This post follows one minibinder through a series of mutations against a Sel1 repeat-containing protein from an unclassified member of the Hyphomicrobiales.

Target sequence: MAPSSTSSAVMGRAVIAAPAAPQSIIPGGGLDNGGIVAAPAYAPAMTPHVMEPFKSMRDAFSKGMRAYNAGDKTDAARAFAYADAQGHAMSSWKLARMYAEGDGVPHDDLKAFEYYSKIADEGDDDGPGSPNARFVANAYVALGTYFLDGIPNSYVKLDAVRARDLFEHAATLFGDPDAQYNLARMMADGVGGPKDIRQAVRWLNLAAEKNHRPSQALLGHILFAGNGVPRQAAQGLMWLSLAREGSDPSKDAWISKLRDEAFAAANENERQLATLYIDQHGKGR

Starting binder sequence: MFIYGRLRYIFSRPPSEKGKKYAIHDLEWALEVFRERGAPEELIELVEELLELVKNADGNNKKDRKKARKSLKKLSKEQKKVEKSNTSGFFR

Folding the sequences together gives this model.
Amino acid sequence: MAPSSTSSAVMGRAVIAAPAAPQSIIPGGGLDNGGIVAAPAYAPAMTPHVMEPFKSMRDAFSKGMRAYNAGDKTDAARAFAYADAQGHAMSSWKLARMYAEGDGVPHDDLKAFEYYSKIADEGDDDGPGSPNARFVANAYVALGTYFLDGIPNSYVKLDAVRARDLFEHAATLFGDPDAQYNLARMMADGVGGPKDIRQAVRWLNLAAEKNHRPSQALLGHILFAGNGVPRQAAQGLMWLSLAREGSDPSKDAWISKLRDEAFAAANENERQLATLYIDQHGKGR
Amino acid sequence: MFIYGRLRYIFSRPPSEKGKKYAIHDLEWALEVFRERGAPEELIELVEELLELVKNADGNNKKDRKKARKSLKKLSKEQKKVEKSNTSGFFR
């Protein structure tokens, strides 16, 4: 039974990714406190000058994070802007995310793009071993995603060739699983460069081994169907099962749909072998 | 701008034909953007100079790579100066 060609097939075949905060798995830089929650605000009880003069970029970042976690997003953005002006990459990254999502500031993709550009330009020379490497990799992924759609009413035009290069840079130099996934999608459909399903599978495998759930789902789908590569049904079922186990059913229904369709289409021997592979993958890593 | 980080990486190694092609593409895009937004002539000339260096470069020639890296550094520095003096409008 062929998989549905509607939403799931579009996710598995289309490399024209949804734009914007598209990273389902974004490195938190070690300071992600598990959520952007509008906690009871401390700011309403304070004067307009509650944010003291900043002693340093580290001081500004600390105050910005406290304000952010307290729901005082305007004060947070001000503090992050001070730290950003001093070259603090994580503050630049927080601002980029805030503008990309309209989180405490008006949604502004062009400002987000420009903050991401700054992160990439200032941090690339430090290489994959640097403390900021994951922010730099994330910035390249975000920039590539913006070029997949362009930014309306701006100088940022759709440019699939540039998007593919930016993903390839992050995938190759930084080993970033979001980049590896996006590059693989583009290669699978020949967007921004030559079509190469075999190389796409290799990139997906690298990301899947890092527990990147969309990559596990797409890899599993391709291997189960044998689309452009020899069919490996049990391995495909294993990857689809791992992807669903680690996904959010409310956000990633397409992953569950692919997994369930593949399991229903599989024969009993394939299902049994997949169960063995799942067990072995969890223990023998 | 993001072109500087990626380009510095490309110019730090003997370039492949793939790397050279992407560098030309990135510089042509930057030139188009700078012209559309009214960049100072000095910036446009620096981008044009770097683009010609990349198009004509022998990737195995250390002198050519050094010229490209120096030109890129000069361009990055000059763009930052212009952007600081033009904070309310990206050029004009």

The structures and the direction of every binding change described here were computed, and none has been confirmed by measurement.

The first mutant carried Ser88Gly, in the loop near the binder's C-terminal end. Ser88 had no steady contact with the target. The mutation was predicted to strengthen binding, so this mutant became the parent. Gly88 touched nothing on the target either. Elsewhere, the binder's Lys80 picked up a salt bridge with the target's Glu122, but the contacts don't show how a change at position 88 would bring that about.

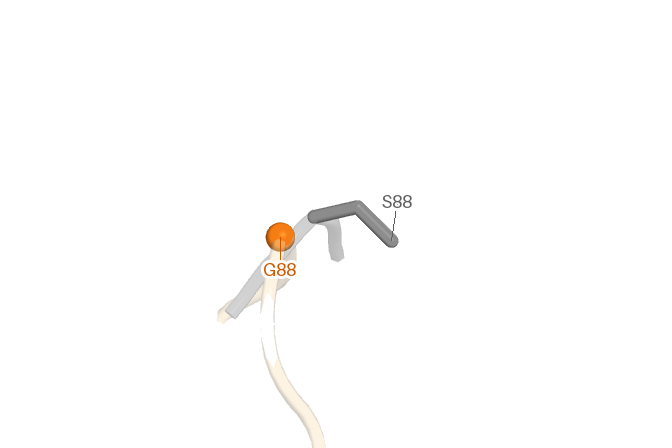
Ser88Gly, with the old side chain in gray and the new one in orange; no target residue, which would be blue, is close enough to be drawn. Dashes in these pictures mark polar contacts in a single prediction; the description keeps to bonds found in a majority of the models.

Arg37Phe came next, on the binder's second helix, where Arg37 packed against the target's Tyr155. This mutant was expected to be a much weaker binder, and the parent stayed as it was. Phe37 still packed on Tyr155, but the binder's Phe90 lost its own contact with that tyrosine, and the Lys80 salt bridge disappeared. Swapping arginine for phenylalanine also removes a positive charge, which may be part of the cost.

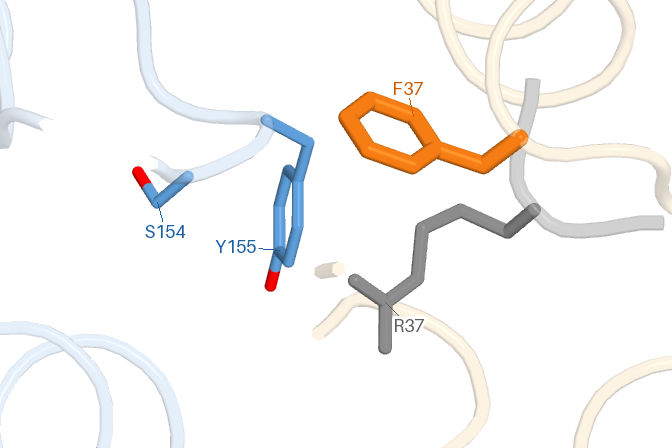
Arg37Phe beside the target's Ser154 and Tyr155.

His25Tyr changed another position on helix 2. His25 hydrogen-bonded to the target's Asp159 and packed on it, while its backbone hydrogen-bonded to Arg162. The mutation was predicted to be severely damaging, and it was not kept. On paper Tyr25 looked fine: it held all of those contacts and added packing on the target's Val161 and Arg162. Tyrosine is bulkier than histidine, so crowding is a possible reason, though the contacts don't prove it.

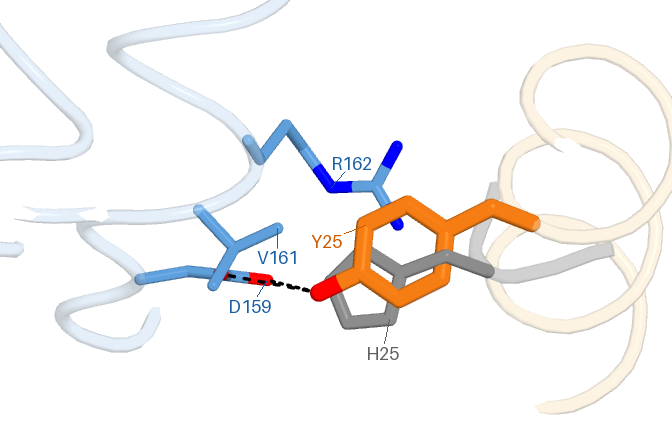
His25Tyr beside the target's Asp159, Val161 and Arg162.

Pro15Met sat in a loop, where Pro15 had no steady contact with the target. This mutant was expected to be a stronger binder and became the new parent. Met15 made no steady contact either. At the other end of the interface, the backbones of the binder's Met1 and Phe2 gained hydrogen bonds to the target's Asp121, while the Lys80 salt bridge was lost again. Why a distant loop residue should matter is not clear from the contacts.

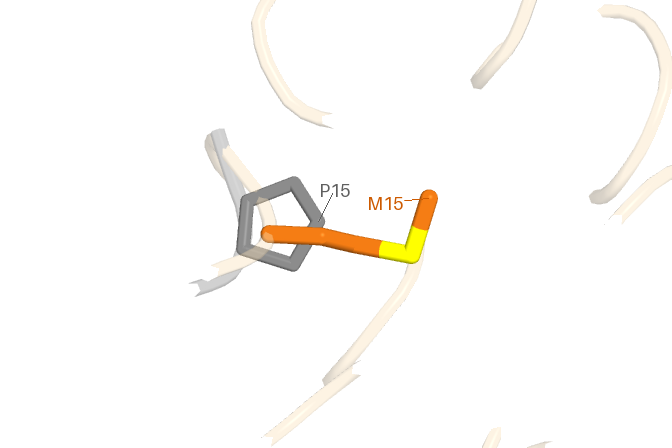
Pro15Met, with no target residue close enough to be drawn.

Tyr4Lys was made at the start of the binder's first helix. Tyr4 packed on the target's Asp121 and hydrogen-bonded to it through its backbone. The mutation was predicted to weaken binding, and the parent was retained. Lys4 kept both contacts and even added a salt bridge with Asp121. Meanwhile the binder's Phe2 lost its packing on the target's Phe113 and Ser117, so the new charge pairing may not have made up for lost hydrophobic contact.

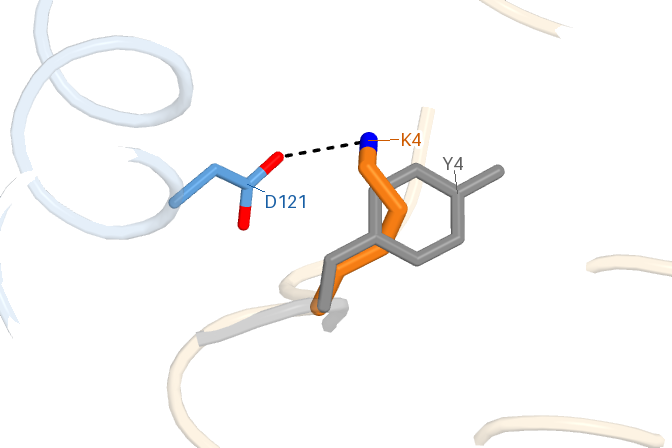
Tyr4Lys beside the target's Asp121.

Ile3Thr changed the neighboring residue, whose backbone hydrogen-bonded to Asp121. This mutant was expected to be a far weaker binder and was dropped. Thr3 made only slight contact with Asp121, the backbone hydrogen bonds from Met1 and Phe2 were gone, and Phe2 no longer packed on the target's Leu143. A new salt bridge between the binder's Arg8 and Asp121 did not rescue it. Threonine is smaller and more polar than isoleucine, which may suit this greasy neighborhood poorly.

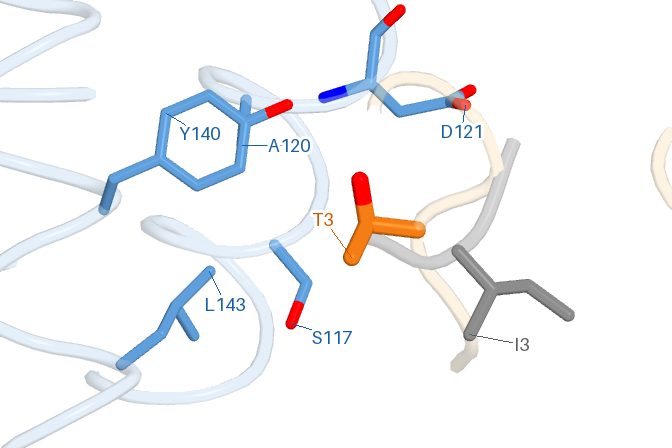
Ile3Thr beside the target's Ser117, Ala120, Asp121, Tyr140 and Leu143.

Tyr22Met + Asp26Leu altered two helix 2 residues together. Tyr22 packed on the target's Val161 and Asp165. Asp26 formed a salt bridge with Arg162 but also sat near Asp165, which carries the same negative charge. The pair was predicted to be advantageous, and the double mutant became the parent. Met22 kept the packing of Tyr22, while Leu26 packed on Arg162. Relief from the repulsion near Asp165 could have helped, but the two mutations were never separated, so neither can claim the gain.

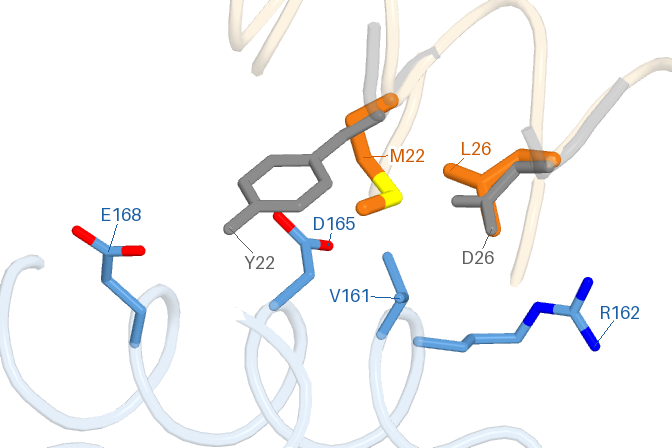
Tyr22Met and Asp26Leu beside the target's Val161, Arg162, Asp165 and Glu168.

Met1Tyr + Arg37Met paired the first residue, which lightly touched the target's Ser117 and Asp121, with Arg37, still packed on Tyr155. Binding was predicted to weaken greatly, and the parent stood. The model did not settle on a reliable placement for this mutant, so there are no new contacts to interpret. The loss of charge at position 37 is again a candidate, but Met1Tyr may have contributed.

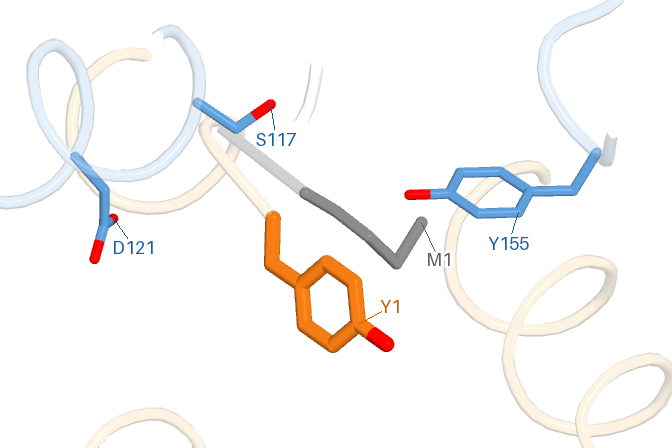
Met1Tyr beside the target's Ser117, Asp121 and Tyr155.

Arg6His was on helix 1. Arg6 formed a salt bridge with the target's Asp165, hydrogen-bonded to His169 and packed on it, and its backbone hydrogen-bonded to Tyr140. The mutant was expected to be a weaker binder and was not carried forward. His6 still hydrogen-bonded to Asp165 and packed on all three target residues, but the salt bridge was gone. Histidine is shorter than arginine and mostly uncharged at neutral pH, so it is probably a poorer partner for an aspartate.

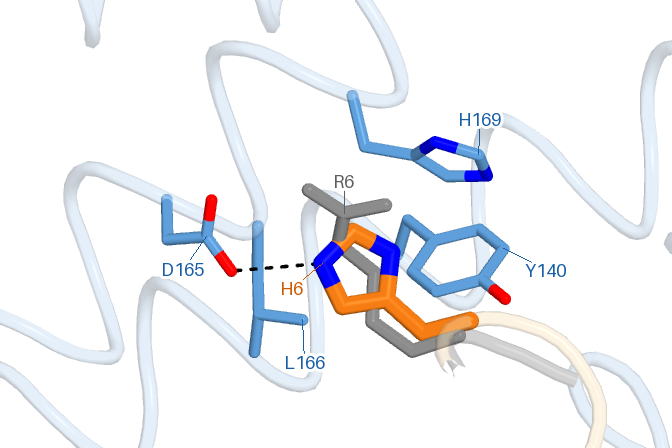
Arg6His beside the target's Tyr140, Asp165, Leu166 and His169.

Arg8Lys was a milder swap, one positive side chain for another. Arg8 formed a salt bridge with the target's Asp125 and hydrogen-bonded to the backbone of Asp121 and Gly123. Even so, the mutation was predicted to weaken binding, and the parent remained. Lys8 kept the salt bridge but lost both hydrogen bonds to the target's backbone. Arginine can form more hydrogen bonds than lysine, which is a likely reason.

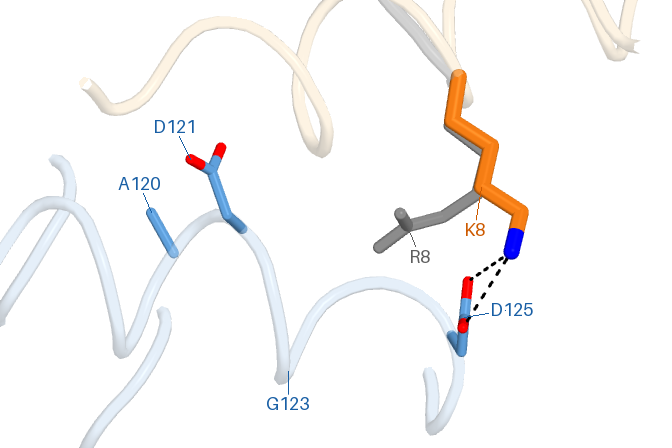
Arg8Lys beside the target's Ala120, Asp121, Gly123 and Asp125.

Val33Tyr + Arg37Val changed two helix 2 residues that both packed on the target's Tyr155. The double mutant was expected to be a much weaker binder, and it was set aside. Tyr33 still packed on Tyr155, but Val37 had no steady contact, and the binder's Phe2 lost its packing on Phe147 and Arg162. Valine is shorter than arginine and uncharged, a plausible problem, although the two mutations can't be told apart here.

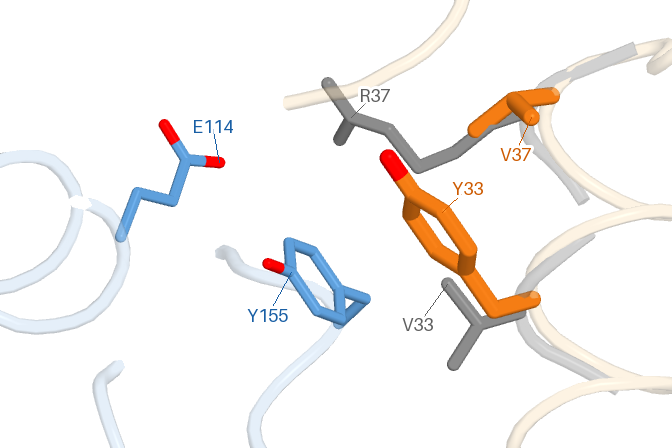
Val33Tyr and Arg37Val beside the target's Glu114 and Tyr155.

Phe90Arg was made in the C-terminal loop, where Phe90 packed on Tyr155. It was predicted to be damaging, and the parent was unchanged. Arg90 formed a salt bridge with the target's Glu114 but gave up the contact with Tyr155. Here an aromatic side chain against a tyrosine seems to be worth more than the added charge pair.

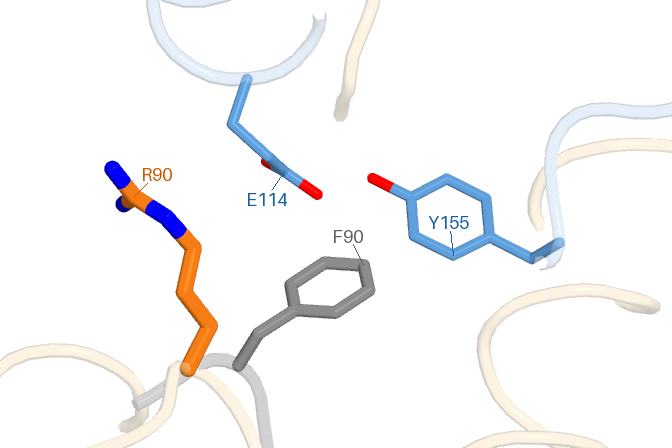
Phe90Arg beside the target's Glu114 and Tyr155.

Phe90Ser tested the same position with a small polar residue in place of the ring on Tyr155. This mutant, too, was expected to be a weaker binder and was not adopted. Ser90 had no steady contact with the target, which fits the idea that the lost aromatic packing matters.

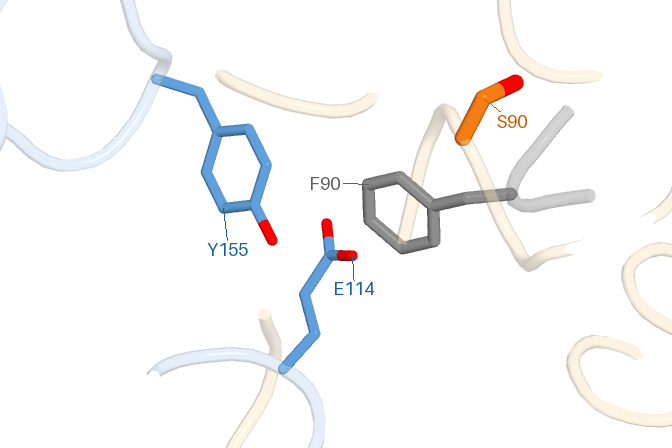
Phe90Ser beside the target's Glu114 and Tyr155.

Arg37Gln returned to the arginine on Tyr155, this time as a single mutation. Binding was predicted to weaken greatly, so the parent held. Gln37 only grazed Tyr155, and Phe90 lost its packing there as well. Glutamine is polar but carries no charge, so the result is consistent with a need for arginine's positive charge.

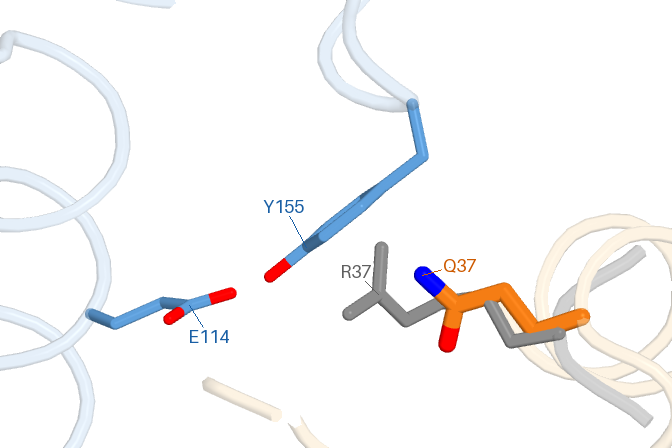
Arg37Gln beside the target's Glu114 and Tyr155.

Arg8Gln removed the charge at position 8, where Arg8 bridged to Asp125 and hydrogen-bonded to the backbone of Asp121 and Gly123. The mutant was expected to be a weaker binder and was rejected. Gln8 made no steady contact with the target. An uncharged side chain cannot form the salt bridge, and the hydrogen bonds went with it.

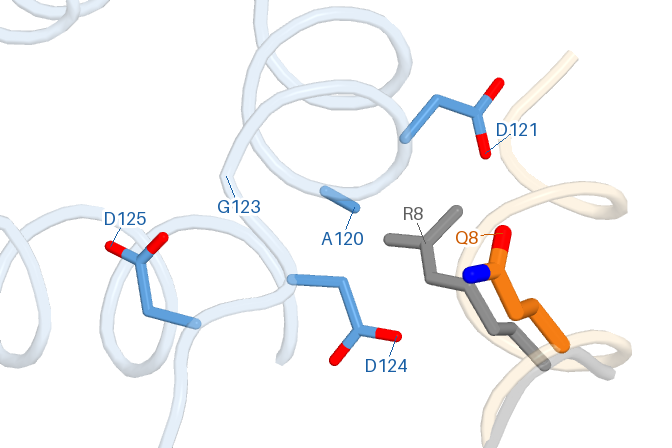
Arg8Gln beside the target's Ala120, Asp121, Gly123, Asp124 and Asp125.

Phe2Trp exchanged one aromatic residue for a larger one. Phe2 packed on the target's Phe113, Ser117, Leu143, Phe147, Arg162 and Leu166, with a backbone hydrogen bond to Asp121. The mutation was predicted to weaken binding, and the parent was kept. Trp2 packed on the same six residues, but its backbone bonded to Ser117 instead, and the backbone hydrogen bonds from Ile3, Tyr4 and Gly5 to Asp121 were lost. The extra bulk may have shifted this end of the binder.

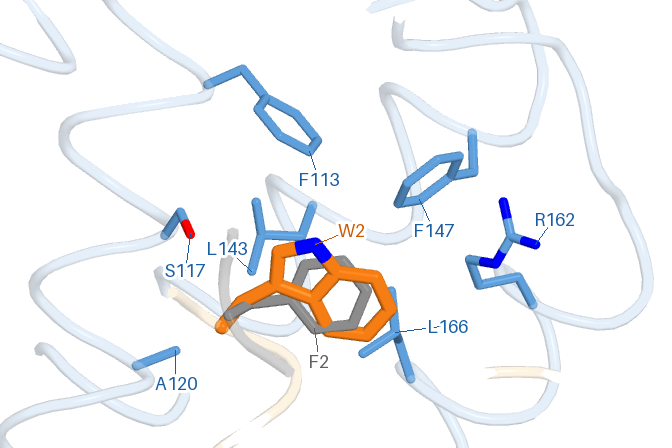
Phe2Trp beside the target's Phe113, Ser117, Ala120, Leu143, Phe147, Arg162 and Leu166.

The best design overall was therefore the parent carrying Ser88Gly, Pro15Met, Tyr22Met and Asp26Leu, which was predicted to bind far more strongly than the starting binder.

Final binder sequence: MFIYGRLRYIFSRPMSEKGKKMAIHLLEWALEVFRERGAPEELIELVEELLELVKNADGNNKKDRKKARKSLKKLSKEQKKVEKSNTGGFFR

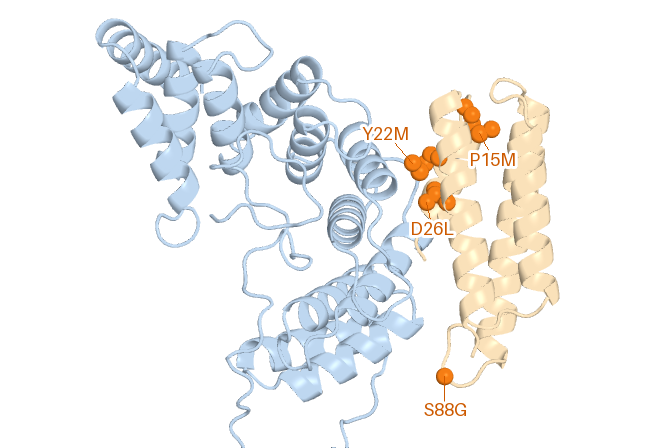
The whole final complex, with the target in pale blue, the binder in pale orange and the side chains that differ from the start as orange spheres.

Taken together, the predictions favor a binder that presents a phenylalanine at position 2 to the target's greasy pocket around Phe113, Leu143, Phe147 and Leu166; tryptophan there fared worse. Next to it, they favor isoleucine over threonine at position 3 and tyrosine over lysine at position 4, beside Asp121. The target's acidic residues call for arginine: at position 6 for Asp165, and at position 8 for Asp125 and the nearby backbone, where neither lysine nor glutamine was an adequate substitute. Around Tyr155, they favor arginine at position 37, since every uncharged replacement came with a large predicted loss, alone or in a pair, and phenylalanine at position 90, where neither a charged nor a small polar residue did as well. Histidine is preferred to tyrosine at position 25. Methionine at 22 and leucine at 26 are favored as a pair, perhaps because an acid near Asp165 is best avoided. Finally, positions 15 and 88 are a reminder that residues out of the target's reach can still shift a prediction, for reasons the contacts don't reveal.